Substitutions in a minibinder against a HEPN AbiU2-like protein

The target is a HEPN AbiU2-like domain-containing protein from Gammaproteobacteria, possibly a single domain of it.

Target sequence: MRREIYPEELGFFYRATGEAIWQLQYVEDALCKFYIMYCVHFNCDCIDRNNAKKKLAKISKLTIGHLIRLLENTGQVQEKMLLDLKEFNSLRKWVVHNSMRENGEDLYTDQGREQFANKVLAFTDMARSIHKGICDSLMHLVTTTGCATEQQIMETAYSEIDRLKGNE

Starting minibinder: MKNSKEKPKNIVLVFQEPLNDDATLEVYFGAKDIGKVLLVIKTDEGDDEFVLDPEESSKVVISFMAYVLVRSKYGPYL

Here is the predicted structure of the unmutated complex.
């Protein structure tokens, strides 16, 4: 049965899509930082060994698709992590490109609203899971090198949060 | 120009911050030595380079990791 979407329903979709985009950006940022730590800081020979090309320095501008390819080419990233990232990247393309296009028709039926909500929420859940996995891997990498302890990193992070909140 | 001061292959600019109107701080990973951080202070008059020892470089790594966590404060890790 078709009907106009209720204001509360539309508000939910705005917030759900907004969170999805926000969590996507966390994944992109964390993956960029993982690449920098793993491939540049601690293993700088593994990427440039085959080609002496000058590289413009702002890895943060690479797309998640490019980062996944770079990580895959190292041969040192777990296959399950690469598979999860590739699946996530396919869902990212749907969230970014198709969700707006489908809004005009899917929002008029109960089935369309439910399907859209399920896909957006599933993407957000996957983004949160992948992000936690990347941060766990980063923490493990940094702490097993003897470079820093988890306590030092967490204390610094909480101190910065206190500063940003205005607590000194 | 004739020496081996050409840029290292895998050097990455990770931070760039103005210090004042005349100077910019740049922080690089992947400099000449594995696990060492390169600081560059760029001015109109030239660049000053400082290769941090492992202890100082570790402080930069701690800050880098902490900022990853802070930027995703509303994510699943914090």
């Amino acid at each position: 049965m078709r009907r106009e979407i209720y204001p509360e329903e539309l508000g939910f979709f705005y917030r759900a899509t907004g969170e999805a985009i926000w969590q996507l950006q966390y994944v992109e940022d964390a993956l960029c930082k993982f690449y920098i730590m793993y491939c540049v800081h601690f293993n700088c020979d593994c990427i440039d060994r085959n080609n002496a090309k000058k590289k413009l320095a702002k890895i943060s501008k690479l797309t998640i698709g490019h980062l996944i390819r770079l990580l895959e080419n190292t041969g040192q990233v777990q296959e399950k992590m690469l598979l999860d990232l590739k699946e996530f990247n396919s869902l990212r393309k749907w969230v970014v490109h198709n969700s707006m296009r489908e809004n005009g028709e899917d929002l008029y039926t109960d089935q369309g609203r439910e399907q859209f909500a399920n896909k957006v929420l599933a993407f957000t859940d996957m983004a949160r899971s992948i992000h936690k996995g990347i941060c766990d891997s980063l923490m493990h990498l940094v702490t097993t090198t003897g470079c820093a302890t988890e306590q030092q990193i967490m204390e610094t992070a909480y101190s910065e949060i206190d500063r940003l909140k205005g607590n000194e | 120009m004739k020496n081996s001061k050409e840029k290292p292959k895998n050097i990455v600019l990770v931070f760039q911050e103005p210090l004042n109107d005349d100077a910019t701080l740049e922080v690089y990973f992947g400099a000449k030595d594995i696990g060492k951080v390169l600081l560059v202070i760029k001015t109109d008059e030239g660049d000053d380079e400082f290769v941090l020892d492992p202890e100082e470089s570790s402080k930069v790594v701690i800050s880098f990791m902490a900022y990853v966590l802070v930027r995703s404060k509303y994510g699943p890790y914090l």

Every structure and binding verdict here comes from computation, not experiment.

Q: Is F64D/S72F predicted to enhance affinity, reduce it, or be neutral?

A: Reduce it, sharply. In the starting binder, Phe64 rests against target Lys33, Ile36 and Met37, and Ser72 hydrogen-bonds to target His131. The variant cannot be placed reliably, perhaps because Asp brings charge to a greasy patch and Phe cannot make that bond.

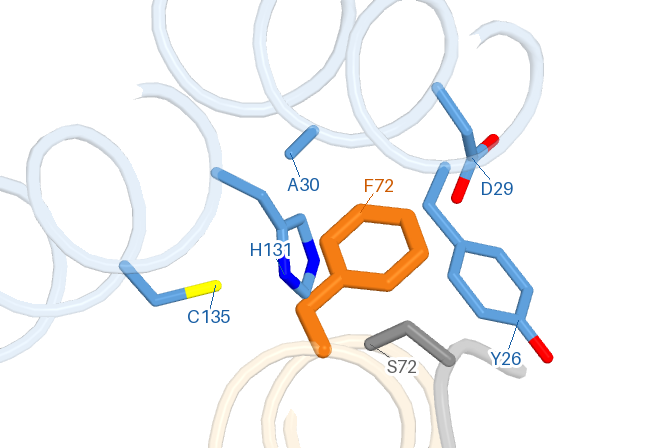
S72F, overlaid on the earlier pose near target Tyr26 and His131, with the old side chain gray, the new one orange and target residues blue. These views use one predicted model apiece and draw its polar contacts as dashes; the text counts only contacts that most of the models share.

Q: Is K9Y/A66P modelled to bind more tightly than the best design so far?

A: No, less tightly, and its position is uncertain. Binder Lys9 only grazes the target, but Ala66 lies against target Thr156 and Ala157. Proline there plausibly distorts the binder's helix.

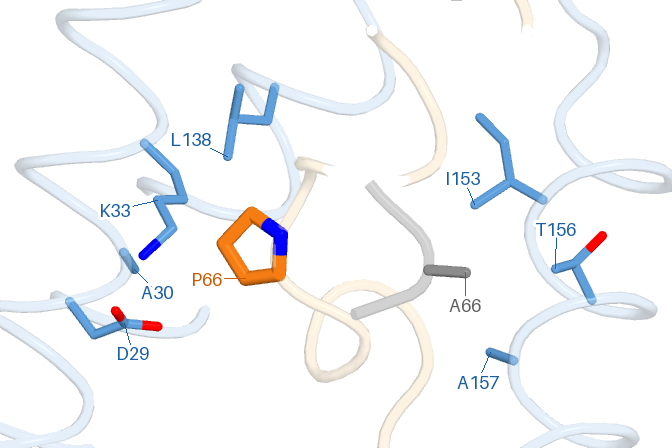
A66P, overlaid on the earlier pose near target Thr156 and Ala157.

Q: True or false: N10H/F29K/F64H is expected to favor binding.

A: False; it is predicted to disfavor binding strongly, and no dependable pose emerges. Binder Asn10 is peripheral, but Phe29 and Phe64 both cover target Ile36 and Met37, which probably suit polar replacements poorly.

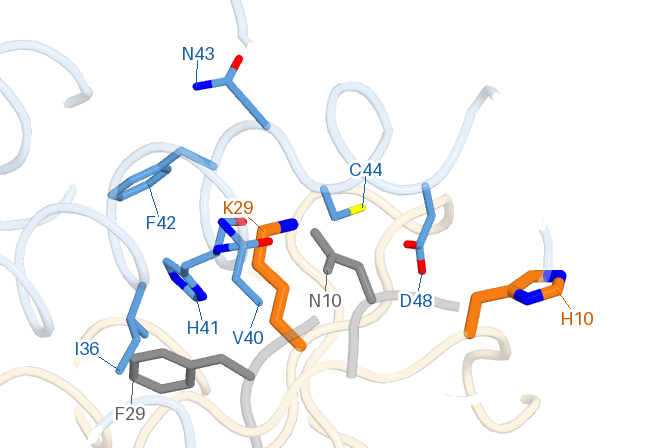
F29K and N10H, overlaid on the earlier pose near target Ile36, Val40 and His41.

Q: How should we classify the predicted effect of N10I/F29I/I34F?

A: Affinity-enhancing, so it becomes the best design so far. The binder shifts. Its position 34 leaves target Phe42 and Cys44, and the new ring settles among Met37, Val40, His41, Val142, Thr145 and Cys147. Binder Ile10 meets target Cys44, and Ile29 meets Val40. Burying the ring may outweigh a lost backbone hydrogen bond to target His41, though no substitution is tested alone.

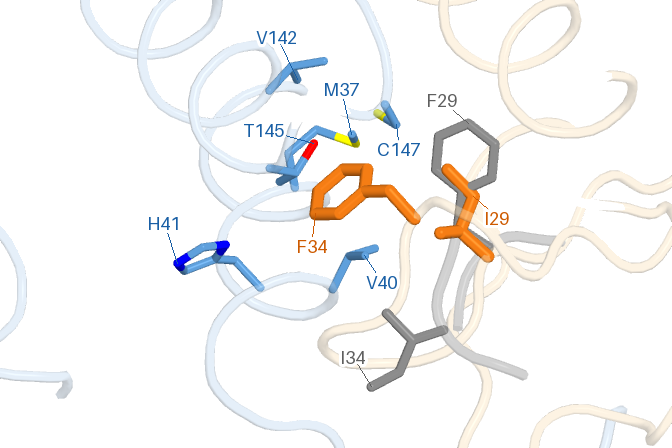
I34F and F29I, with the old binder overlaid on the new pose, near target Met37, Val40 and His41.

Q: Does E26N/K32Q/V70Y bind more tightly in the model?

A: No, less tightly. Binder Glu26 loses its salt bridge to target Lys53, and position 32 loses a backbone hydrogen bond to target Val40. Tyr70 additionally reaches target Leu164, apparently too little to compensate.

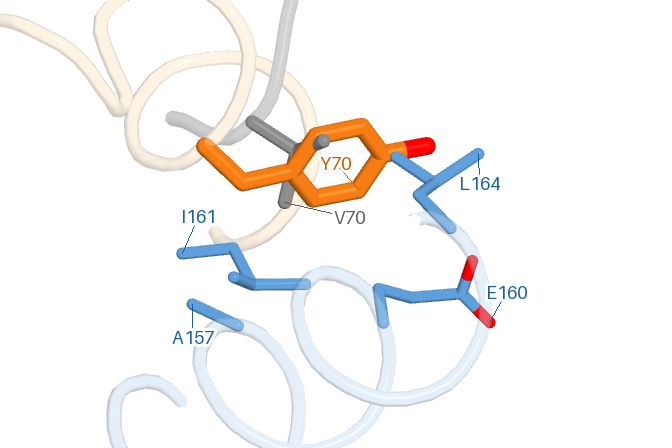
V70Y beside target Ala157, Glu160, Ile161 and Leu164.

Q: True or false: F34T/I62S should favor binding in the prediction.

A: False; computed binding weakens. Binder Thr34 keeps none of the ring's contacts steadily. Ile62 spans target Ala148, Gln152, Ile153 and Thr156, whereas Ser reaches only Ile153. Both replacements seem too small and polar.

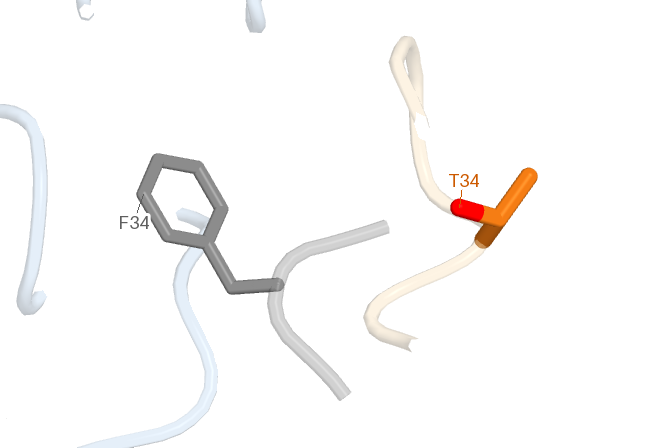
F34T, with the old binder overlaid on the new pose and no target residue near enough to draw.

Q: Is I11L/V68T/P76Y computed to be affinity-enhancing, affinity-reducing or neutral?

A: About neutral, and it is not kept. Binder position 11 lets go of target Arg49, Thr68 touches target Lys33 as the similarly shaped Val did, and position 76 trades target His131 for Lys132.

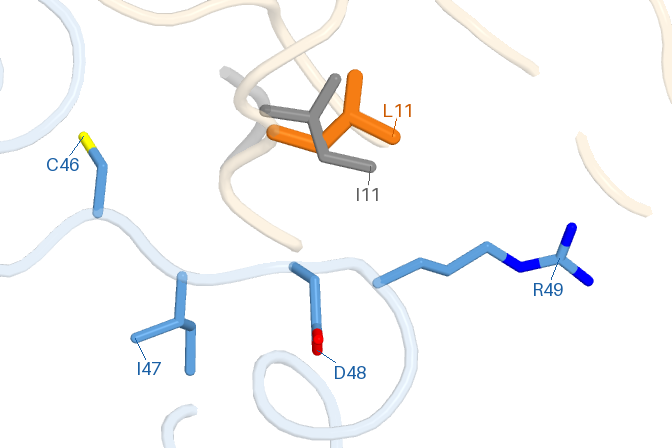
I11L near target Ile47, Asp48 and Arg49.

Q: Would S72E/Y77S be expected to bind more tightly?

A: No, less tightly. Binder Glu72 still touches target His131. Tyr77, however, lies along target Cys135, Asp136 and Met154 and hydrogen-bonds to Asp136. Ser gives all this up, the likelier cause.

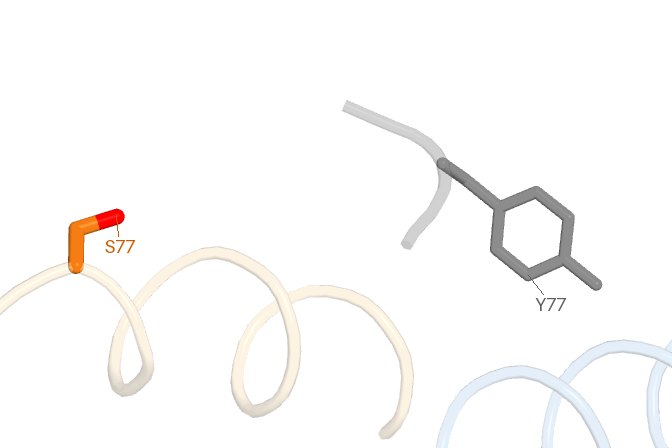
Y77S, with the old binder overlaid on the new pose and no target residue within drawing range.

Q: True or false: the model has K42I/E49D/P76K favoring binding.

A: True, and all three carry forward. Ile replaces binder Lys42, which sat near the similarly positive target Lys53, plausibly relieving repulsion. Binder Asp49 preserves the salt bridge to target Arg49, which binder Glu26 now joins. Position 76 moves from target His131 to Arg128.

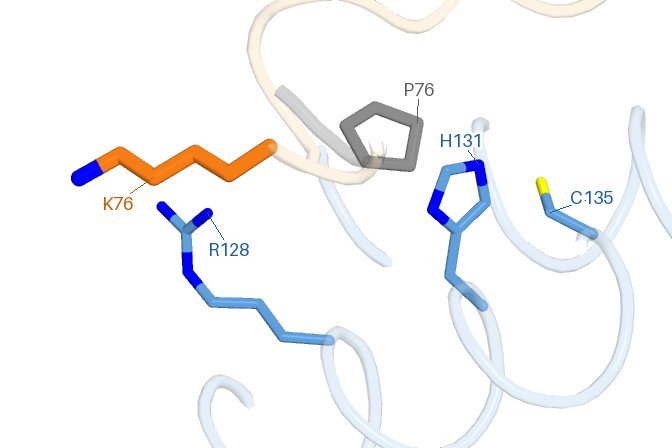
P76K near target Arg128, His131 and Cys135.

Q: Which way does I62Q/V68D/G75S move predicted affinity?

A: Far down, with no trustworthy pose. Binder Ile62 and Val68, nonpolar contacts for target Ile153 and Lys33 respectively, turn polar, while Gly75, at the interface's edge, loses flexibility. Any of these could contribute.

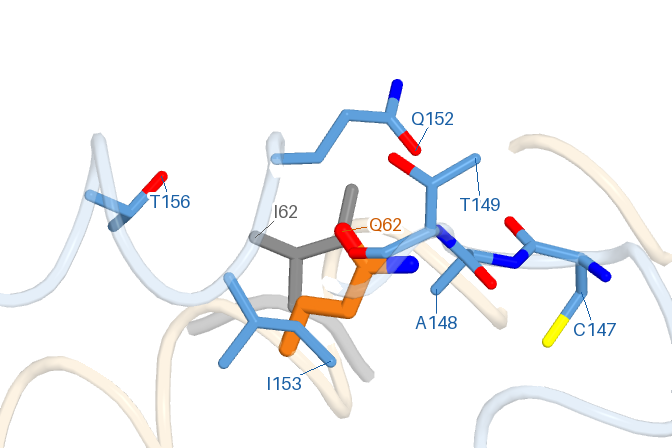
I62Q, overlaid on the earlier pose near target Gln152, Ile153 and Thr156.

Q: Is A31G/D49E predicted to bind more tightly than the best design so far?

A: Yes, more tightly, and it takes that place. Binder position 31 still just brushes target Val40, and the restored Glu49 still pairs with target Arg49. Nearer position 31, the backbones of binder Lys32 and Asp33 gain hydrogen bonds to target His41 and Thr145, while one to Val40 goes. Glycine may let this loop settle.

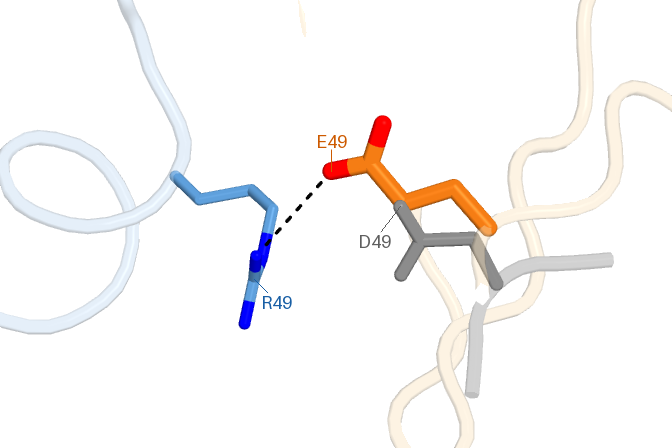
D49E beside target Arg49.

Q: True or false: L38Y/F64W would favor modelled binding.

A: False; it is expected to disfavor it. Binder position 38 loses its faint touch on target Arg49, and Trp64 meets target Lys33 and Met37 just as Phe did. Binder Phe34 slips off target Cys147, but the contacts give no clear explanation.

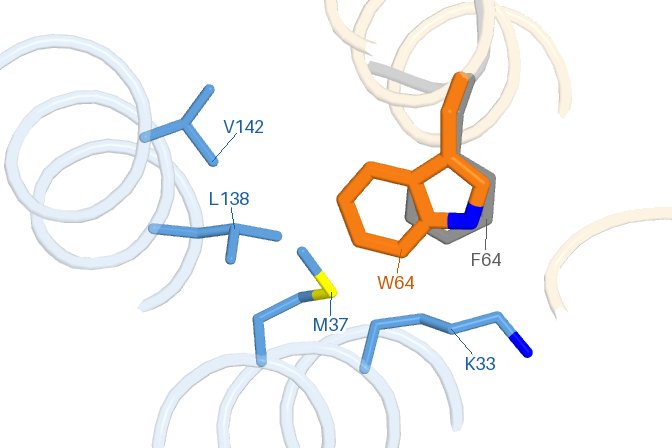
F64W near target Lys33, Met37, Leu138 and Val142.

Q: Where does F34Y/R71Y/Y77N fall in predicted affinity: higher, lower or unchanged?

A: Much lower. Binder Tyr34 gains a hydrogen bond to target His41 but loses Leu141 and Val142. Replacing binder Arg71 removes a salt bridge to target Asp29, and Asn77 holds no lasting contact where Tyr bonded to target Asp136. The losses probably add up.

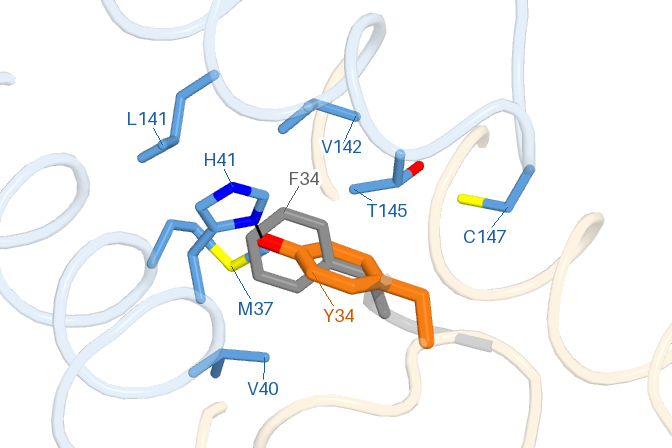
F34Y among target Met37, Val40, His41, Leu141 and Val142.

Q: Does S58F/Y77S tighten computed binding?

A: No, it loosens it. Binder Phe58 touches target Cys147 but lacks serine's hydrogen bond to that backbone. Ser77 again abandons target Cys135 and Asp136, reinforcing the case for tyrosine.

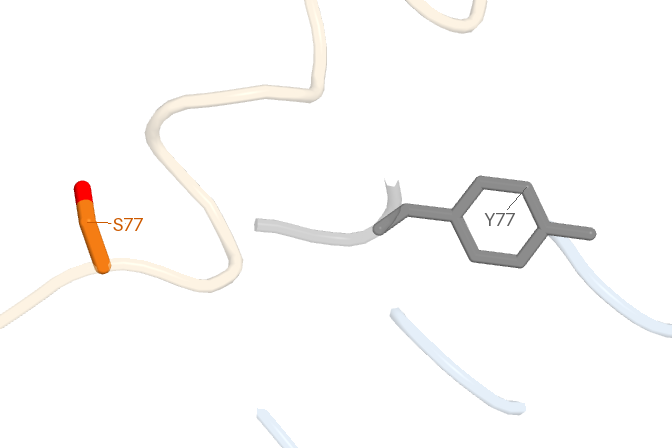
Y77S, with the old binder overlaid on the new pose and no target residue close enough to show.

Q: True or false: I10R/D48K is predicted to favor binding.

A: True, and both substitutions are kept. Binder Ile10 touches target Asn43 and Cys46; Arg10 instead lies against Cys44 and forms a backbone-to-backbone hydrogen bond with Cys46. Binder Tyr28 gains a hydrogen bond to target Arg49. Position 48 has no stable contact before or after, so any effect is presumably indirect.

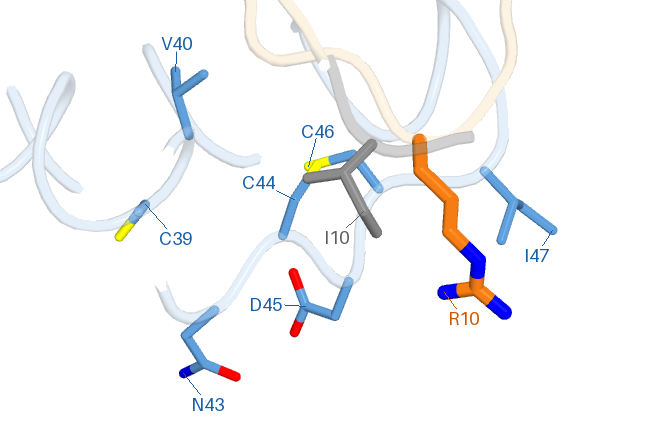
I10R beside target Asn43, Cys44, Asp45 and Cys46.

Q: Is G30T/I62Q/K73R expected to enhance affinity, reduce it, or leave it alone?

A: Reduce it, greatly. Binder positions 30 and 73 keep their contacts with target Val40 and Ile161. Gln62 hydrogen-bonds to target Thr156 but leaves Ala148 and Ile153, suggesting that nonpolar packing matters more here. Binder Tyr28 also loses its bond to target Arg49.

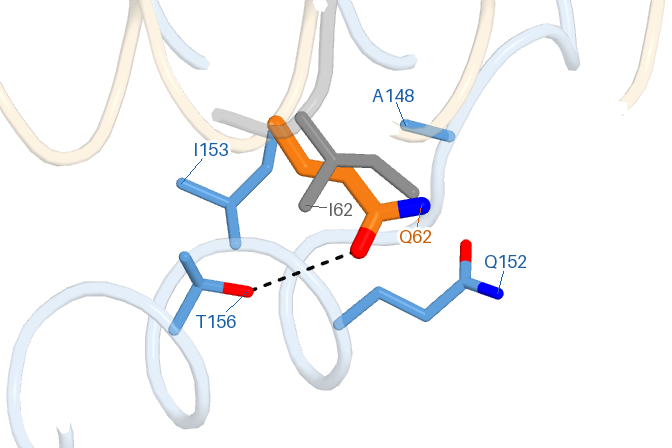
I62Q near target Ala148, Gln152, Ile153 and Thr156.

The best design overall is the I10R/D48K variant. It carries N10R/F29I/A31G/I34F/K42I/D48K/P76K relative to the start and is predicted to bind far better, through a confidently modelled interface.

Final sequence: MKNSKEKPKRIVLVFQEPLNDDATLEVYIGGKDFGKVLLVIITDEGDKEFVLDPEESSKVVISFMAYVLVRSKYGKYL

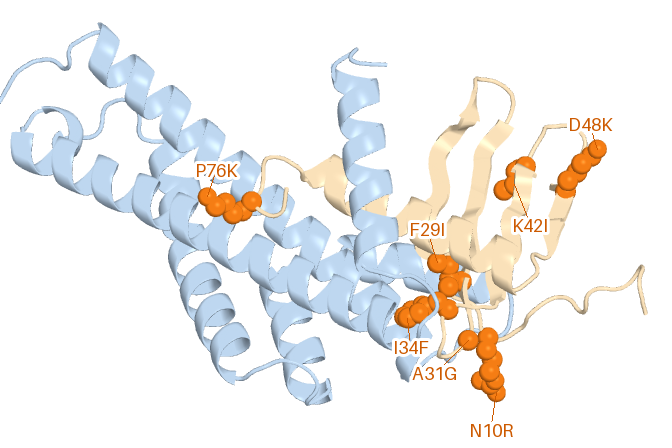
The final complex, with the target pale blue, the binder pale orange and side chains that differ from the start as orange spheres.

What does this target want? Although substitutions always came in groups, the predictions favor a nonpolar center: binder Phe34 in the pocket around target Met37, His41 and Val142, Ile29 and Phe64 against target Met37, and Ile62 and Met65 against target Ile153. Binder Tyr77 supplies a large ring along target Cys135 and Asp136.

Around that center, they favor complementary charge: acidic binder residues at 26, 47 and 49 facing target Arg49, with Glu26 also reaching Lys53, and binder Arg71 facing target Asp29. Small binder residues suit Gly31 in the loop and Ser58 and Ser72, which hydrogen-bond to target Cys147 and His131. The predictions argue against polar replacements at binder positions 29, 34, 62 and 64, shrinking Tyr77, proline at 66, and positive charge beside target Lys53.